# Mutating a minibinder against a bacterial DUF3052 protein

## The starting design

The starting design is a 63-residue minibinder that rests its first helix and the following loop against a bacterial DUF3052 domain-containing protein.

Target sequence: MTELFKKLNYKNQETILVVNPPESFEVELDVISERTGIIRNLNQTGAIEFALIFLTKQAEIDTIIPEIMPKLRGDALLWMCYPKGTSKKYTCDFNRDTGWDILRNSGLESVRMVAIDSDWSALRFRKTEYIKK

Starting binder sequence: MSLFAVFDAAANILVDADDSVEFDLSNGDPRAWARQFQRFAARTDGISPEERAIFDELIRRLQ

Structure prediction before any mutation:
């Protein structure tokens, strides 16, 4: 298991959902595929315990979140992955501060932020019921 | 802008500037978030004046 999946807190989930990964991320998926099944389309699963969702547009967030919410099981690891402001390859068309408000309004809160690589950052959202006060 | 939104803005600037930066927001305690922010901001170079204003706002709110 790579250092990246350790940072993403992968805990031997039997399947992971990975939506729209960039080609540069496929190397990481090849490595983790020895431990987990990789599902690439949300409609191919009814239950999510670990997800990586790559996004560049507000419309993508607004479309996928209502579909993801009923499928999140337990204390699922939901990673919203977006282009860094310094990326030369990708642009992010949503506000990195407020673009996530649909998730916050759905009972999720961001709990961890990590770099994936020089182009992408990941922000973990977690159900508020699992967040200690 | 909520404190959480100001913290997210500041954290994004730092993660963009330094690939080794990680923030743990899981405890729900703004003072613990502030300690993480202050630790990383103190050693991060290349922050623009506009980005510095976001850090100043965060510091103001956490006092």
């Amino acid at each position: 298991m790579t250092e990246l999946f350790k940072k993403l807190n992968y805990k031997n989930q039997e399947t992971i959902l990975v939506v729209n990964p960039p080609e540069s991320f496929e190397v990481e998926l090849d490595v983790i595929s020895e431990r987990t099944g990789i599902i690439r389309n949300l409609n191919q699963t009814g239950a999510i315990e670990f997800a990586l969702i790559f996004l560049t547009k507000q419309a993508e967030i607004d479309t996928i979140i209502p579909e993801i919410m009923p499928k999140l099981r337990g204390d699922a690891l939901l990673w919203m992955c977006y282009p860094k402001g310094t990326s030369k390859k990708y642009t992010c068309d949503f506000n990195r501060d407020t673009g996530w408000d649909i998730l916050r309004n759905s009972g999720l809160e961001s709990v961890r932020m990590v770099a994936i690589d020089s182009d992408w950052s990941a922000l973990r959202f977690r159900k508020t019921e699992y967040i200690k006060k | 802008m909520s404190l959480f939104a100001v913290f997210d803005a500041a954290a994004n600037i730092l993660v963009d500037a330094d690939d080794s930066v990680e923030f743990d927001l899981s405890n729900g305690d703004p003072r613990a978030w502030a300690r993480q922010f202050q630790r990383f901001a103190a050693r991060t170079d290349g922050i623009s004046p506009e980005e510095r204003a976001i850090f100043d706002e965060l510091i103001r709110r956490l006092q």

All structures and binding outcomes here are computed, not measured.

In the binder's helix, Ala11 and Val15 lie against target Met113, with Val15 also reaching Ala115. Binder Asn12 hydrogen-bonds to target Tyr82, and binder Asp16 meets target Lys84 and Gly85. In the binder's loop, Asp19 and Glu22 form salt bridges with target Lys84 and Arg112, respectively. The backbone of binder Phe23, Leu25 and Ser26 pairs with a target strand at Met113 and Val111.

Each mutant is built on and compared with the reference, the best design so far.

## Asp16Pro/Asp24Gly

Binder Asp16 rests on target Lys84 and hydrogen-bonds to the Gly85 backbone, while binder Asp24 only grazes target Val111. The mutant ranks lower than the starting design and cannot be placed reliably on the target. Proline may distort the helix and glycine may loosen the loop, but their effects cannot be separated.

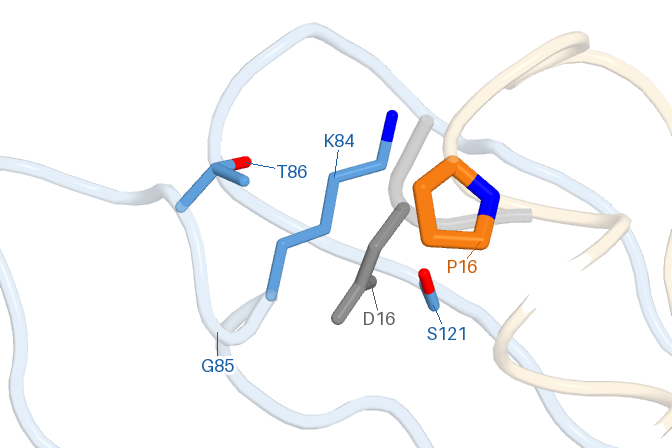
Asp16Pro overlaid on the reference pose, with the old side chain gray, the new one orange, and target Lys84, Gly85 and Thr86 blue. Throughout, dashed lines are the polar contacts of just the one model drawn; the text follows the consensus of the predictions, so the two can differ.

## Glu22Tyr/Phe23Tyr

Binder Glu22 pairs with target Arg112 and leans on Val114; binder Phe23 bonds to target Met113 backbone to backbone. Predicted binding is reduced, and the modelled placement is uncertain. Tyrosine can offer the same backbone bond at position 23, so the lost charge at 22 is the likelier cause.

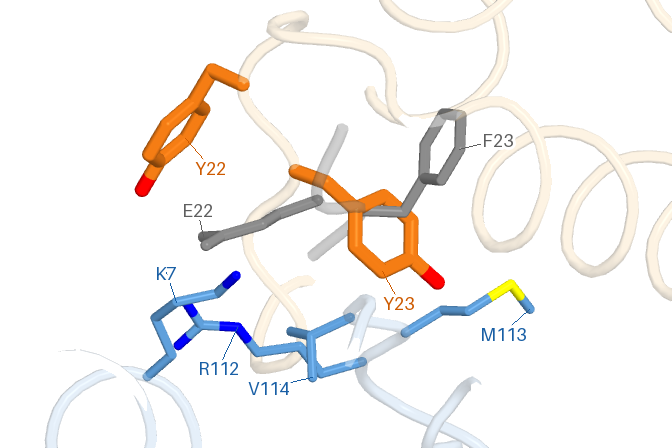
Glu22Tyr/Phe23Tyr overlaid on the reference pose, near target Arg112, Met113 and Val114.

## Asp16Asn/Glu22Asp

These conservative mutations alter the binder acids facing target Lys84 and Arg112, respectively. The pair is computed to be unfavorable, with no dependable binding geometry. Asparagine keeps the size but drops the charge, while aspartate keeps the charge but shortens the reach. Either could weaken the attraction to these basic residues.

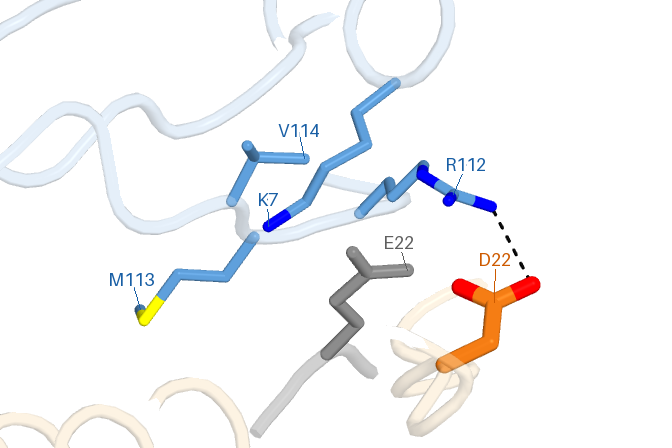
Glu22Asp with target Lys7, Arg112, Met113 and Val114.

## Ala11Val/Glu22Lys

Binder Ala11 sits against target Met113, and binder Glu22 bridges to target Arg112. This mutant is a poorer predicted binder, and its contacts are unresolved. Lysine would bring a positive charge toward the arginine, and the branched valine may crowd the methionine or suit the helix less well.

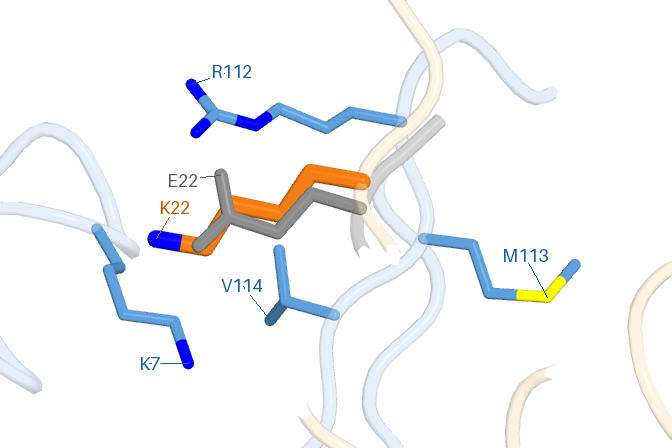
Glu22Lys superimposed on the reference pose, beside target Lys7, Arg112 and Val114.

## Asp16Glu/Glu22Phe

The binder acid by target Lys84 and Gly85 grows longer, and the one by target Arg112 becomes aromatic. The result ranks lower and has no well-defined placement. Phenylalanine cannot form a salt bridge, which may be explanation enough, so whether position 16 tolerates glutamate remains open.

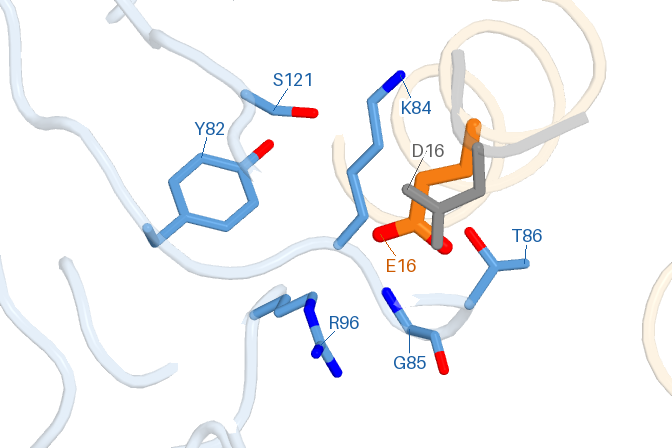
Asp16Glu overlaid on the reference pose, among target Lys84, Gly85, Thr86 and Arg96.

## Ala9Leu/Glu22Leu

Binder Ala9 just brushes target Asp97, whereas binder Glu22 engages target Arg112 and Val114. With leucine at both positions, predicted binding is reduced. No trustworthy complex emerges, but the result suggests that a nonpolar side chain cannot stand in for the charge at 22.

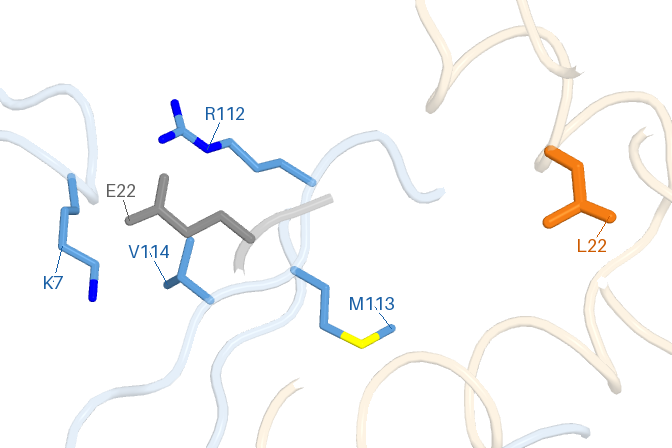
Glu22Leu set onto the reference pose, with target Lys7, Arg112 and Val114.

## Asp16Trp/Glu22Gln

Neutral residues replace the binder acids that meet target Lys84 and Arg112. The change is computed to be unfavorable and leaves the binder's position in doubt. Glutamine preserves glutamate's shape without its charge, and tryptophan may be too bulky beside the target loop.

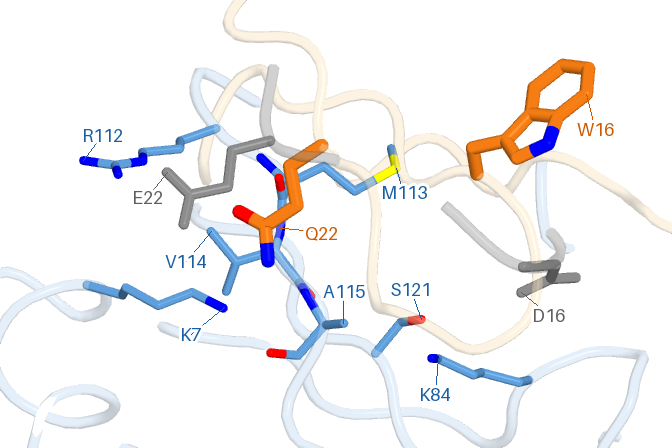
Asp16Trp/Glu22Gln overlaid on the reference pose, near target Lys84, Arg112, Val114 and Ala115.

## Ala9Leu/Phe23His

Binder Ala9 makes marginal contact with target Asp97, and binder Phe23 holds target Met113 through the backbone. The mutant ranks lower, again without a reliable placement. Neither original side chain does much at the interface, so the contacts do not explain the loss.

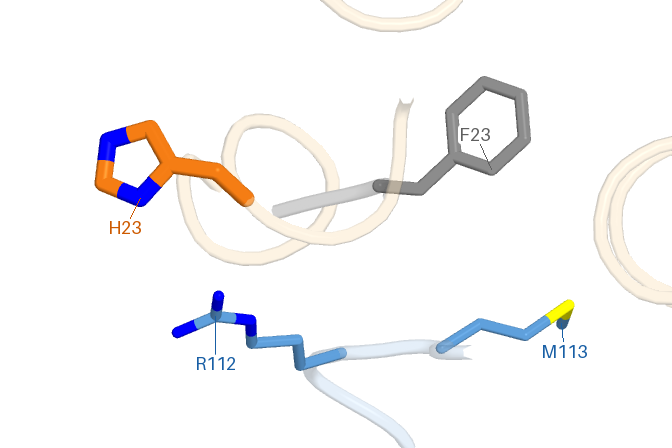
Phe23His superimposed on the reference pose, beside target Arg112 and Met113.

## Phe4Gln/Asp24Phe

Binder Phe4 lightly touches target Arg104, Glu109 and Ser110, and binder Asp24 skims target Val111. This is a poorer predicted binder whose geometry is uncertain. Such faint original contacts offer no clear reason, and the starting design remains the reference.

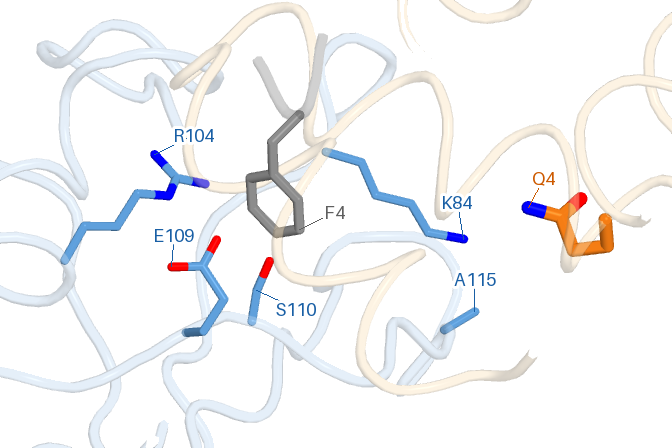
Phe4Gln set onto the reference pose, with target Arg104, Glu109 and Ser110.

## Phe4Asn/Asp8Leu

Binder Phe4 lies at the fringe of target Arg104, Glu109 and Ser110, while binder Asp8 scarcely reaches target Asp97 and Met113. Predicted binding is greatly improved, and this mutant becomes the reference.

Leu8 now packs against target Asp97 and Leu123, whereas Asn4 stays peripheral. Nearby, binder Ala9 settles onto target Asp97, and binder Asn12 rests on target Arg96 and hydrogen-bonds to its backbone. Leucine plausibly removes repulsion between neighboring acids and covers nonpolar surface, letting the helix sit closer. The contacts point to position 8, although neither mutation is tested alone.

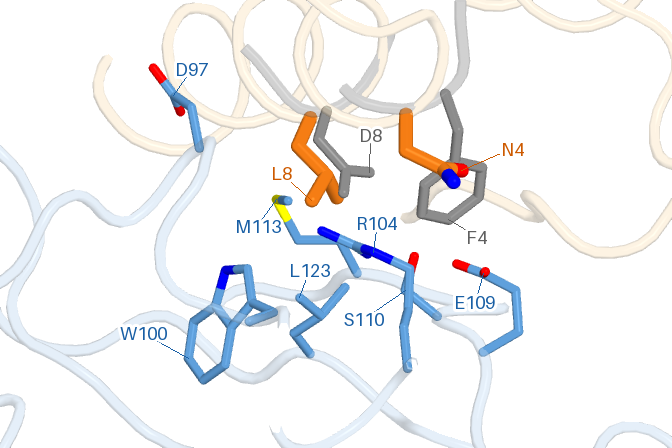
Phe4Asn/Asp8Leu with target Asp97, Arg104, Met113 and Leu123.

## Phe23Val/Glu51Arg

Binder Phe23 shares a backbone hydrogen bond with target Met113; Glu51, in the binder's third helix, has no lasting target contact. The mutant ranks far higher, and both mutations are carried forward.

Val23 keeps the backbone bond, Arg51 grazes target Gly85 and Thr86, and binder Asp19 gains contact with target Ala115. These modest changes do not fully explain so large a gain. One possibility is that valine, which favors extended backbones, readies the loop for strand pairing better than the ring-bearing residues tried there.

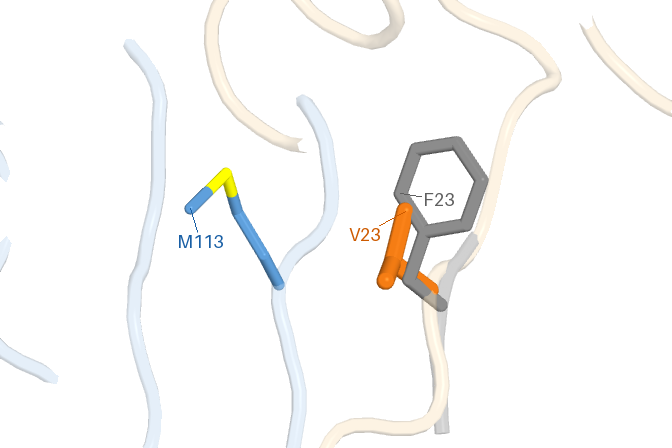
Phe23Val beside target Met113.

## Asp16Gly/Glu22Ile

In this reference, binder Asp16 lies against target Lys84 and Thr86, hydrogen-bonds with Gly85 and Thr86, and forms a salt bridge with Arg96. Binder Glu22 pairs with target Arg112 and touches Lys7 and Val114. Replacing both is computed to be strongly unfavorable, and no reliable placement survives. The earlier gains apparently cannot offset the loss of these acids.

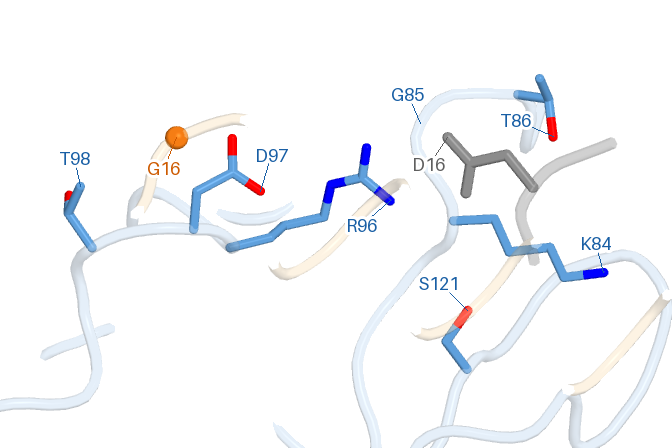
Asp16Gly overlaid on the reference pose, among target Lys84, Gly85, Thr86 and Arg96.

## Glu22Lys/Leu25Tyr

Binder Glu22 is the partner of target Arg112. Binder Leu25 lies along target Ser110, Val111 and Arg112, bonding to the Val111 backbone. The mutant ranks lower.

Tyr25 retains those contacts and adds a hydrogen bond to target Ser110. Lys22 still touches target Val114 but puts its positive charge near Arg112. Turning attraction into repulsion probably outweighs whatever the new bond offers.

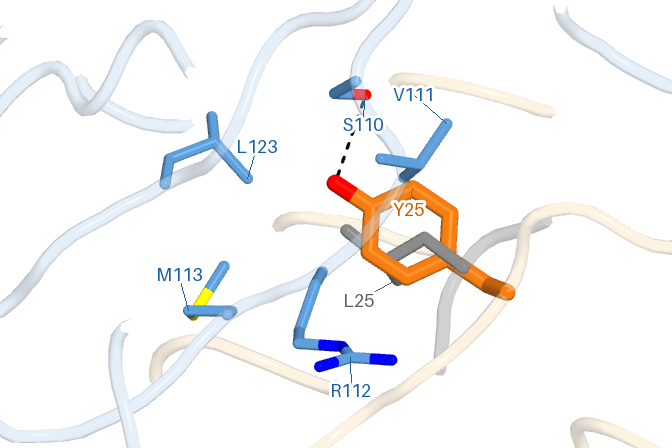
Leu25Tyr with target Ser110, Val111 and Arg112.

## Val15Met/Ser26Met

Binder Val15 covers target Met113 and Ala115, and its backbone bonds to Lys84; binder Ser26 rests on target Val111. Predicted binding is reduced, so the reference stands.

The methionines keep these contacts, and Met15 also reaches target Val114. Binder Asn4 gains hydrogen bonds to target Glu109 and Ser110, but binder Asp19 loses its hold on target Lys7 and Ala115. The longer side chains may shift the binder, trading existing contacts for new ones.

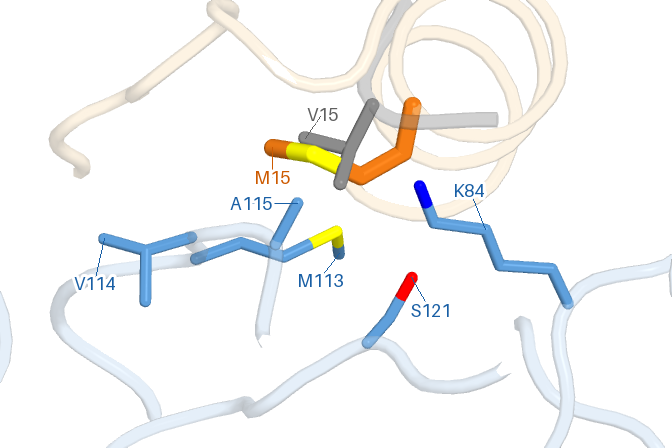
Val15Met among target Lys84, Met113, Val114 and Ala115.

## Phe7Met/Ile54Arg

Neither Phe7 in the binder's first helix nor Ile54 in its third makes steady contact with the target. The mutant is a better predicted binder and becomes the reference.

Met7 only brushes target Ser110, Arg54 makes no lasting contact, and binder Asp16 stops packing against target Thr86. The contacts do not account for the gain, which might arise within the binder's own fold.

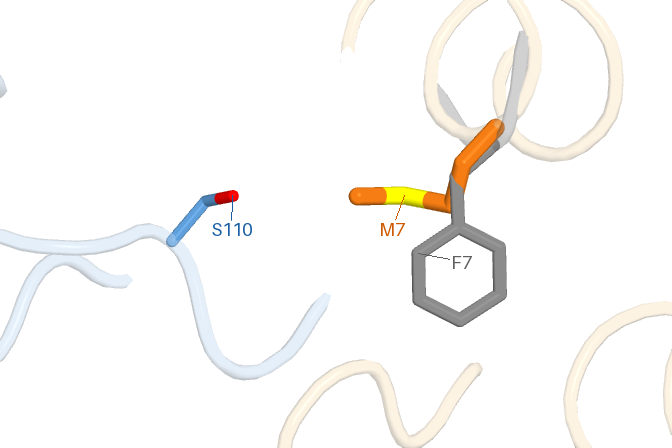
Phe7Met near target Ser110.

## Ala5Gly/Asp19Pro

Binder Ala5 skims target Asp97 and Thr98. Binder Asp19 forms a salt bridge with target Lys84, touches Ala115 and bonds through its backbone to Lys7. Predicted binding is essentially unchanged, and the reference is kept.

Pro19 retains only the backbone bond. Meanwhile, binder Met1 gains contact with target Thr98, and binder Arg51 is no longer close to the like charge of target Arg96. These changes may cancel, or the Asp19 side chain may contribute little.

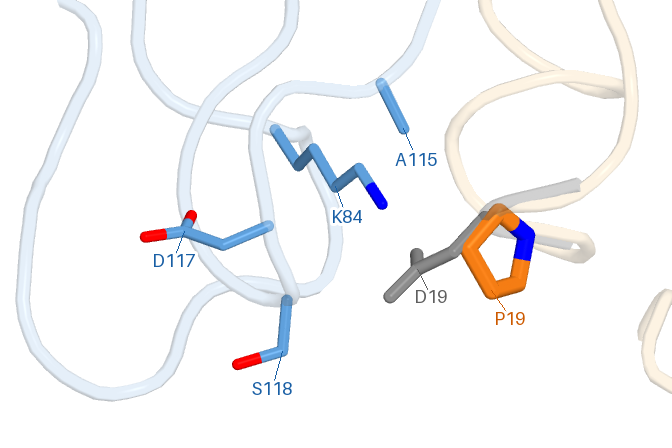
Asp19Pro with target Lys84, Ala115, Asp117 and Ser118.

## The highest-ranked design

The best design of the series carries Phe4Asn/Phe7Met/Asp8Leu/Phe23Val/Glu51Arg/Ile54Arg. It ranks far higher than the start, and its interface is predicted with confidence.

Final binder sequence: MSLNAVMLAAANILVDADDSVEVDLSNGDPRAWARQFQRFAARTDGISPERRARFDELIRRLQ

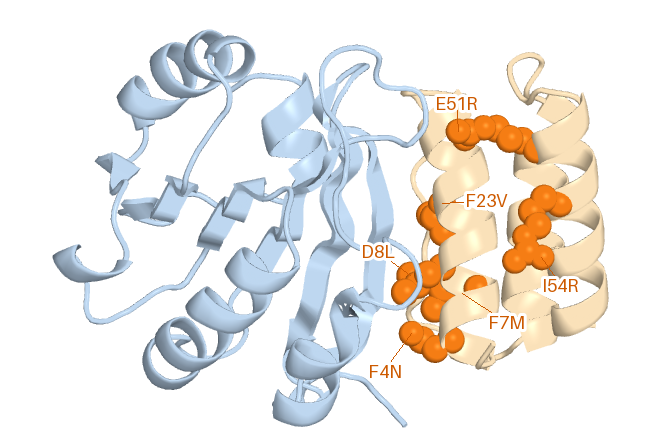
The whole final complex, with the target pale blue, the binder pale orange, and side chains that differ from the start as orange spheres.

## What this target wants from a binder

The predictions favor a first helix with a compact nonpolar face: Leu8 against target Asp97 and Leu123, Ala11 on target Met113, and Val15 across target Met113 to Ala115. Beside them, binder Asn12 supplies an amide for hydrogen bonds with target Tyr82, Asp97 and the Arg96 backbone.

They also favor acids facing the target's basic residues, with binder Asp16 at target Lys84 and Arg96, and binder Glu22 at target Arg112. Every mutant altering either acid ranks lower, though each carries a second mutation. The acid at binder position 19 appears more dispensable.

Binder positions 23, 25 and 26 pair with the target strand through their backbones, and the best design has valine, leucine and serine there. Its Asn4, Met7, Arg51 and Arg54 belong to favorable pairs, but their individual worth is unknown.

The predictions argue against neutralizing the acids at binder positions 16 and 22, or shortening or reversing the one at 22. More tentatively, they disfavor an acid at position 8 beside target Asp97, and longer side chains at 15 and 26 together.